# A nanobody at the helix and strands of a UPF0235 protein

A glutamate on a helix, with a leucine beside it and β-strands nearby, marks this site on UPF0235 protein A2X36_14410 from unclassified Elusimicrobiota. The binder is a nanobody, numbered sequentially along its chain rather than by an antibody scheme. All structures here are modeled, so every effect on binding is a prediction, not a measurement.

Target: MTGVPPRIEAAVFLKLRVHPGSKKDSIAKTGPDRYEISVRAPAENGRANAACLDLLGRELGVPPRSIRLIKGGKSPSKIVEVLQR

Starting nanobody: QVQLVESGGGLVQAGGSLRLSCAASRRSDSISWMAWFRQAPGKEREFVAKIAIVVGTTTYGDSVKGRFTISRDNAEYLVYLQMDSLKPEDTAVYYCAARRSGGGRTEPSAFDYWGQGTQVTVSS

A model of the two together, with the target as the first chain:
Amino acid sequence: MTGVPPRIEAAVFLKLRVHPGSKKDSIAKTGPDRYEISVRAPAENGRANAACLDLLGRELGVPPRSIRLIKGGKSPSKIVEVLQR
Amino acid sequence: QVQLVESGGGLVQAGGSLRLSCAASRRSDSISWMAWFRQAPGKEREFVAKIAIVVGTTTYGDSVKGRFTISRDNAEYLVYLQMDSLKPEDTAVYYCAARRSGGGRTEPSAFDYWGQGTQVTVSS
Repeated sequence: MTGVPPRIEAAVFLKLRVHPGSKKDSIAKTGPDRYEISVRAPAENGRANAACLDLLGRELGVPPRSIRLIKGGKSPSKIVEVLQR
Repeated sequence: QVQLVESGGGLVQAGGSLRLSCAASRRSDSISWMAWFRQAPGKEREFVAKIAIVVGTTTYGDSVKGRFTISRDNAEYLVYLQMDSLKPEDTAVYYCAARRSGGGRTEPSAFDYWGQGTQVTVSS
């Protein structure tokens, strides 16, 4: 009926604390699923969110399009899902 | 302070296999990447493989791709290097290394913590 089952990974959700409008971009892993992120980009028009996902993607070794913002679009406290395929 | 301890090195015939382990301390929650490097006598330290701790993304050096597999067990704070189809050219001291932040890198200077190394010798 079924062949070899596909490799199923648990969804990866990460909790971010984001500081927009910073002097420089930086990222630090502060726990198993937590990151503190500073970006130069301002908060307006989703620019900080885009910069945050780009920096996080480089940190994790995945393209930014694999990271989906789940909560906190307008908040410094964000939750993202990393789409694993 | 993170402590890294390698094990599993030894003498093996060409074509054989060996599995290296690297244990990292509990304080490794701040580690985002781990890697294996190797150094043969008279040569510079060479990147072998790296793994992103959180998502499991892996990258291999060209000389080992298809023969070596890096993996992790986050619950036990362990990283492995399965080495198959070993060649005499794989003879080296193998080092485990860890990086806290800044993304995946392959140069030794980018890594914050290093193990003492374990010898792998592949006889022809």

Each trial makes one or more swaps in the incumbent, the best nanobody so far, and is judged against it. Residues belong to the binder unless marked as the target's.

## CDR1 beside the target's strand and loop

Trial 1 makes p.Asp29Asn in CDR1, and predicted affinity holds about level. Both residues hydrogen-bond through their backbone to target Lys29 and rest against target Pro32, so the negative charge appears dispensable. The starting design stays.

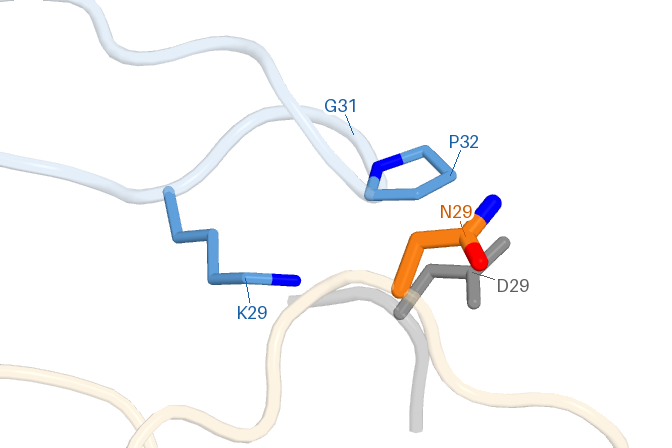
p.Asp29Asn near target Lys29, Gly31 and Pro32, with the old side chain gray, the new one orange and target residues blue. The close-ups each come from a single predicted structure, whose polar contacts are dashed; the discussion ignores those that don't recur across predictions.

Trial 2, p.Ile31Val in the same loop, is computed to be roughly neutral and is not kept. Either side chain only grazes target Lys29, so trimming a carbon has little to disturb.

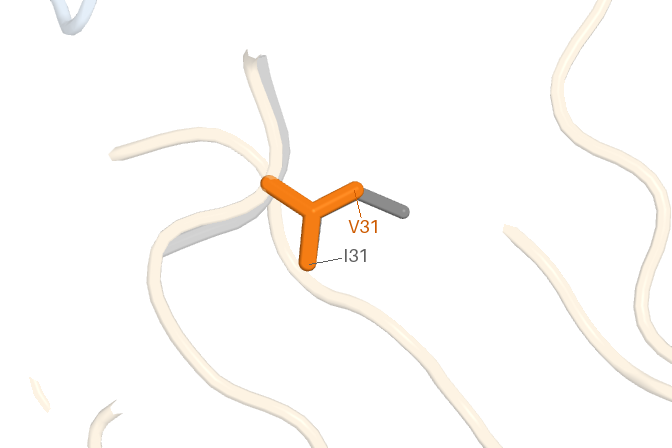
p.Ile31Val, with no target residue close enough to be drawn.

## CDR2 around the target's Leu60

With p.Ala52Asn in trial 3, predicted affinity rises. Alanine hardly reaches Leu60 on the target's helix, whereas asparagine lies against it. Elsewhere, Val55 gains contact with target Val12, Ser101 meets target Ala28, and Thr57 hydrogen-bonds to the backbone of target Leu60. The modestly larger side chain may fill a gap and help seat the loops. This design becomes the incumbent.

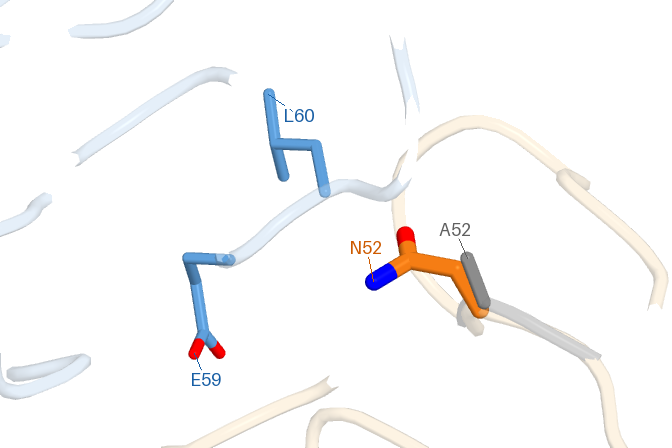
p.Ala52Asn beside target Glu59 and Leu60.

In trial 4, p.Val55Gly underperforms badly in silico. Valine nestles among the target's hydrophobic Val12, Leu60 and Val82, while glycine merely brushes target Gln84. Val54 picks up contact with target Leu60, but that apparently cannot replace the buried nonpolar surface. Val55 stays.

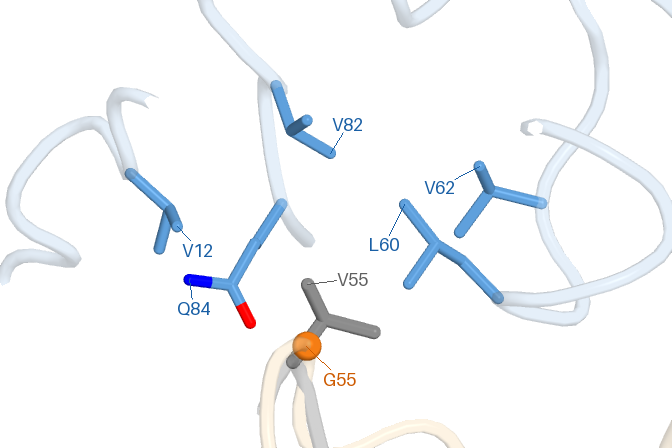
p.Val55Gly among target Val12, Leu60, Val82 and Gln84.

## CDR3 and CDR1 along the target's strand

Trial 5 brings p.Ser101Tyr to CDR3, and predicted affinity falls sharply. Serine hydrogen-bonds to the backbone of target Ile27 and sits against target Ala28. Tyrosine only skims these and target Lys29 and Glu59. Its hydroxyl probably lies too far out to take over the bond, and the swap is dropped.

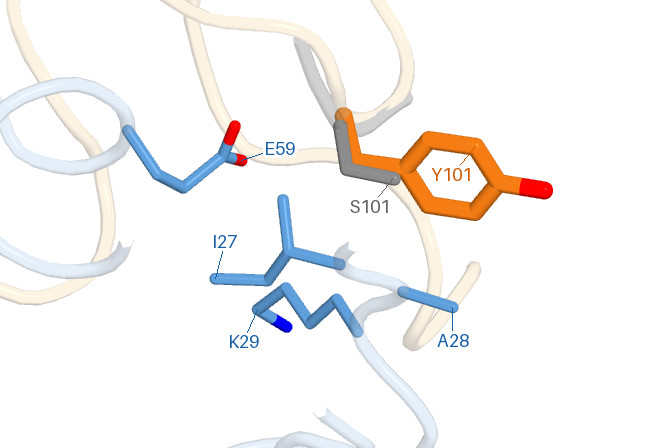
p.Ser101Tyr near target Ile27, Ala28, Lys29 and Glu59.

Trial 6 returns to CDR1 with p.Asp29Tyr, which performs about the same in silico. The backbone bond to target Lys29 persists, as does contact with target Gly31 and Pro32. As with asparagine, the side chain's identity seems to matter little, and Asp29 remains.

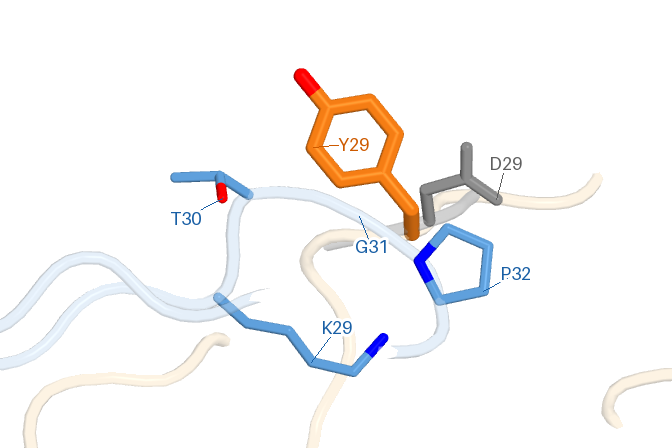
p.Asp29Tyr alongside target Lys29, Thr30, Gly31 and Pro32.

The CDR3 swap p.Ser101Met, trial 7, is computed to be unfavorable. Methionine spreads across target Ile27, Ala28, Lys29, Tyr35 and Glu59, but gives up serine's hydrogen bond to the strand. Broader contact seems a poor trade for satisfying a polar backbone group, so serine stays.

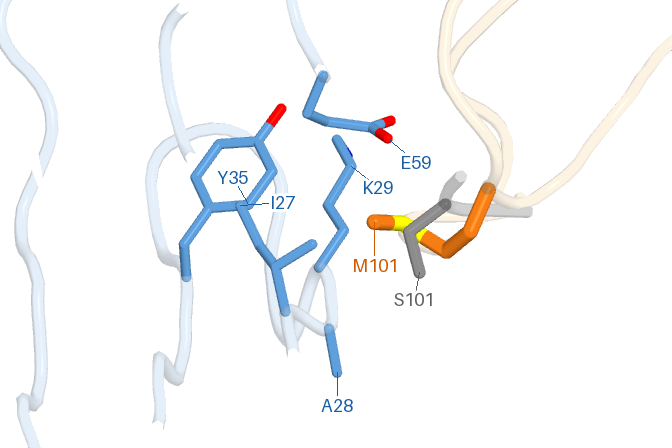
p.Ser101Met with target Ile27, Ala28, Lys29, Tyr35 and Glu59.

## Around the target's Tyr35 and Glu59

In trial 8, p.Val54Ser in CDR2 outperforms the incumbent in silico. Valine leans on target Lys29; serine instead lies against target Tyr35 and hydrogen-bonds to it. A small hydroxyl group plausibly suits the tyrosine's polar tip better than a branched hydrocarbon does. Ser54 is carried forward with Asn52.

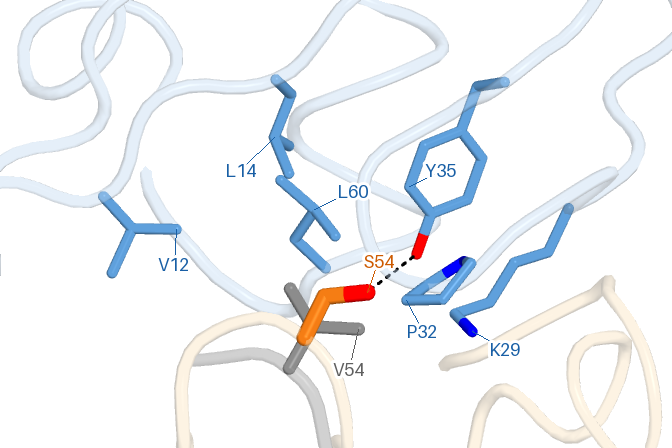
p.Val54Ser near target Lys29, Tyr35 and Leu60.

Predicted affinity falls with p.Ser101Arg in trial 9. In this incumbent, serine bonds to the backbone of both target Ile27 and Lys29. Arginine loses that grip and forms no salt bridge with target Glu59, which it scarcely reaches. Ser32 also loses its bond to that glutamate. Opposite charge apparently offers little without the right geometry, and the swap is discarded.

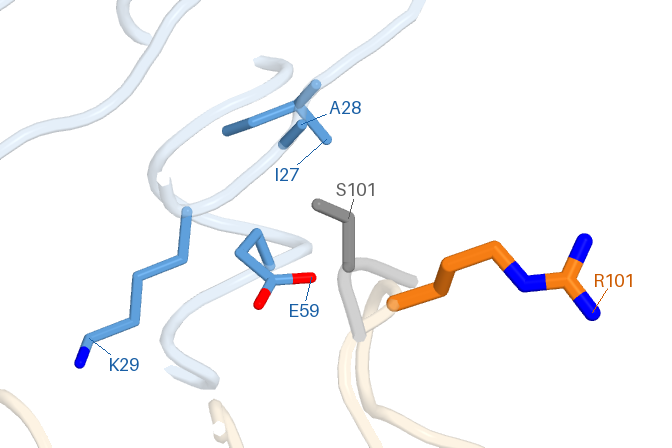
p.Ser101Arg near target Ile27, Ala28, Lys29 and Glu59.

Trial 10, p.Ser32Tyr in CDR1, is computed to be strongly unfavorable. Serine hydrogen-bonds to target Glu59, while the tyrosine variant cannot be placed reliably on the target. The ring may be too bulky here, though no dependable contacts exist to confirm it. Ser32 is retained.

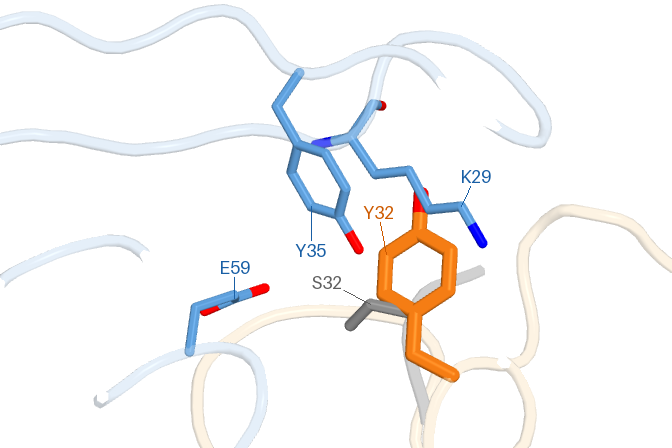
p.Ser32Tyr with target Lys29, Tyr35 and Glu59.

Trial 11 combines p.Asn52Met and p.Ser54Ala in CDR2 with p.Gly103Pro in CDR3, and predicted affinity falls steeply. The original residues respectively touch target Leu60, bond to target Tyr35 and bond through the backbone to target Glu59. Alanine lacks the hydroxyl and proline lacks a backbone NH, but the variant's placement is uncertain and no single swap can be blamed. None is kept.

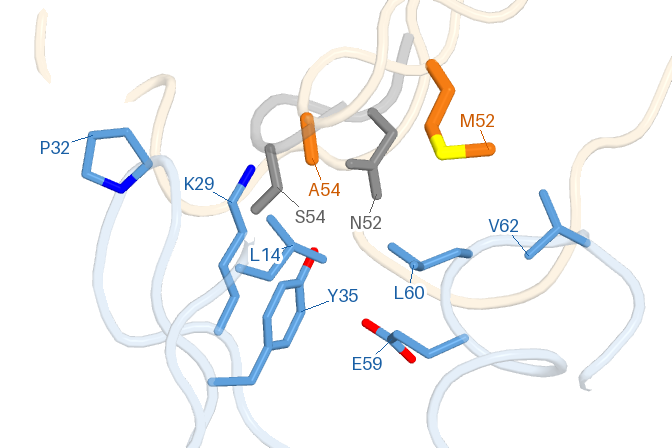
p.Ser54Ala and p.Asn52Met near target Tyr35, Glu59 and Leu60.

Tested alone in trial 12, p.Ser54Ile underperforms by a wide margin in silico. Isoleucine abandons target Tyr35 for target Lys29, echoing the earlier valine, and Val55 loses a backbone bond to target Gln84. Branched hydrophobic residues seem ill suited to this spot, so Ser54 stays.

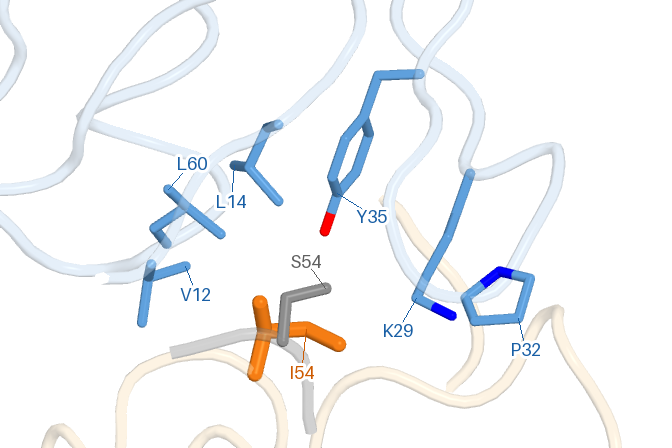
p.Ser54Ile near target Lys29, Tyr35 and Leu60.

Trial 13 makes p.Arg99Lys, p.Ser101Thr and p.Phe111Tyr, all in CDR3, and predicted affinity rises. Positions 99 and 111 make no lasting target contact before or after. Threonine keeps the bond to the backbone of target Ile27, loses the one to target Lys29, and extends its contact from target Ala28 to target Ile27, Lys29 and Glu59. Trp33 gains a bond to the target Glu59 side chain while leaving target Gly61. A hydroxyl with an added methyl is a plausible explanation, but no trial isolates it. All three swaps enter the incumbent.

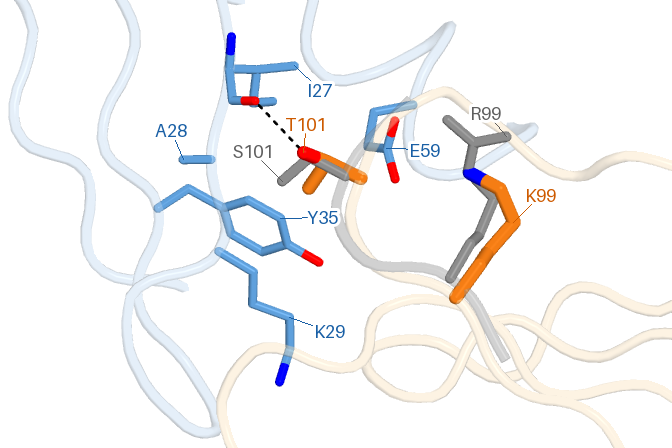
p.Ser101Thr and p.Arg99Lys, with target Ile27, Ala28, Lys29, Tyr35 and Glu59.

In trial 14, p.Ser54Glu in CDR2 joins p.Gly102Pro and p.Gly104Ser in CDR3, a set computed to be highly unfavorable. Glutamate still touches target Tyr35, but exchanges the bond to it for a salt bridge with target Lys29 and a bond to the backbone of target Asp33. Proline meets target Ile27 and lacks glycine's backbone bond to target Glu59, while position 104 loses its faint contact with that glutamate. Side-chain bonds from Ser32 and Trp33 to target Glu59 vanish, as does Thr101's bond to target Ile27. These losses likely outweigh the salt bridge, though blame cannot be divided. The set is rejected.

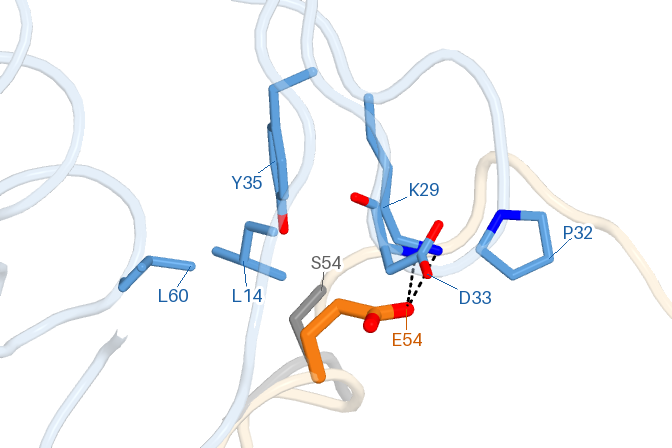
p.Ser54Glu near target Lys29, Asp33 and Tyr35.

Trial 15 tries p.Ser54Gly, which underperforms in silico. Glycine leaves target Tyr35 and comes only just within reach of target Val12, and Ile31 loses its backbone bond to target Lys29. Smallness alone seems insufficient without the hydroxyl, and serine remains.

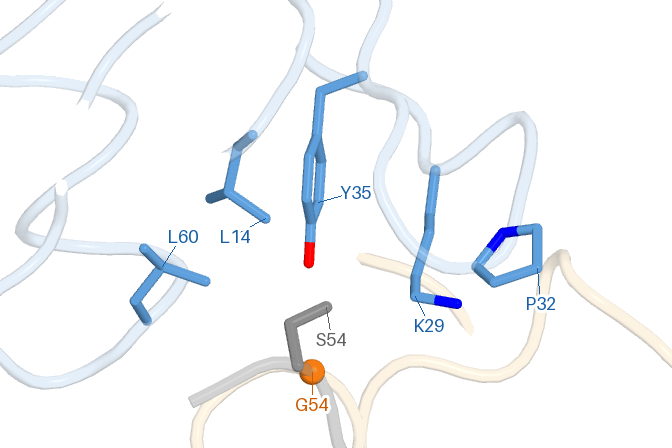
p.Ser54Gly near target Lys29, Tyr35 and Leu60.

## CDR1, CDR2 and CDR3 at the target's helix

With p.Trp33Phe in CDR1, trial 16, predicted affinity falls a long way. Trp33 bonds to both the backbone and side chain of target Glu59 and covers target Leu60. The phenylalanine variant has no trustworthy binding position, perhaps because its ring is smaller and lacks the indole NH. Tryptophan stays.

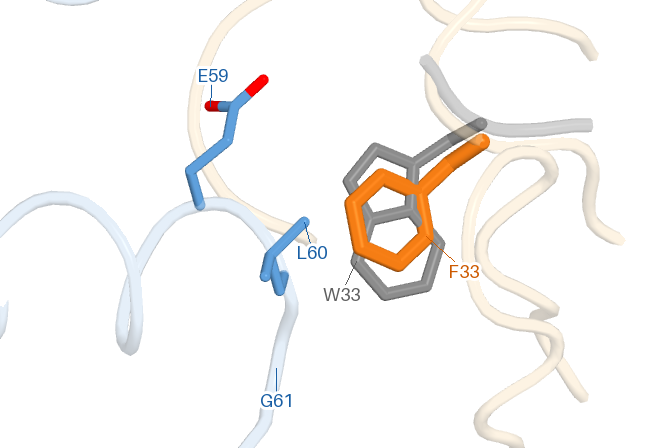
p.Trp33Phe beside target Glu59, Leu60 and Gly61.

Trial 17 changes each CDR with p.Ile31Tyr, p.Asn52Tyr and p.Gly103Asn, and the result is computed to be very unfavorable. In the incumbent, Asn52 touches target Leu60, while the backbones of Ile31 and Gly103 bond to target Lys29 and Glu59, respectively. Enlarging all three may crowd the interface, but the modeled arrangement is too uncertain to show a cause. The incumbent stands.

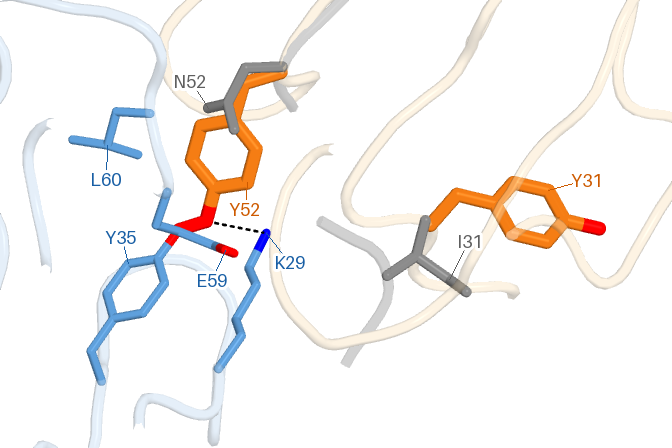
p.Asn52Tyr and p.Ile31Tyr near target Lys29, Tyr35, Glu59 and Leu60.

In trial 18, p.Gly102Asn in CDR3 makes predicted affinity fall. The backbone bond to target Glu59 survives, while Thr101 switches its bond from the backbone of target Ile27 to that of target Lys29. The contacts do not clearly explain the loss; the loop may prefer glycine's conformational freedom. Gly102 stays.

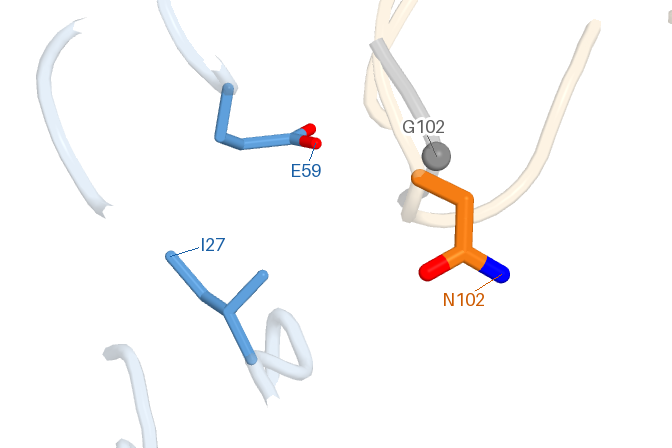
p.Gly102Asn beside target Ile27 and Glu59.

## What the predictions favor at this site

The best design is the one from trial 13, carrying p.Ala52Asn, p.Val54Ser, p.Arg99Lys, p.Ser101Thr and p.Phe111Tyr. It far outperforms the start in silico, and its interface is modeled with confidence.

Final nanobody: QVQLVESGGGLVQAGGSLRLSCAASRRSDSISWMAWFRQAPGKEREFVAKINISVGTTTYGDSVKGRFTISRDNAEYLVYLQMDSLKPEDTAVYYCAAKRTGGGRTEPSAYDYWGQGTQVTVSS

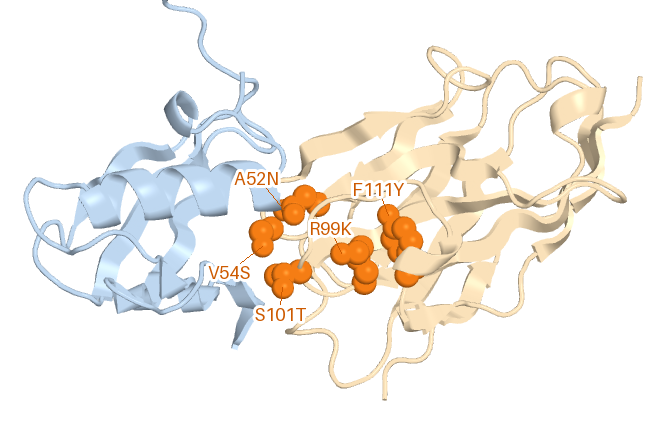
The whole final complex, with the target pale blue, the binder pale orange and side chains that differ from the start as orange spheres.

The predictions favor surrounding target Glu59 with hydrogen-bond donors: the small Ser32, the indole of Trp33 and the backbones of Gly102 and Gly103. Around target Leu60, they favor a modestly sized Asn52 and a hydrophobic Val55 that also reaches target Val12 and Val82. Small hydroxyl side chains suit position 54, facing target Tyr35, and position 101, facing the backbone of target Ile27. Positions 29 and 31 bond through their backbone and tolerate the single swaps tried.

The models disfavor long or bulky residues at 101, tyrosine at 32, phenylalanine at 33, branched hydrophobics at 54, glycine at 54 or 55, and asparagine at 102. Proline in CDR3 deserves caution, though it appears only in combined swaps. Above all, they argue against trading well-placed hydrogen bonds for extra bulk or charge.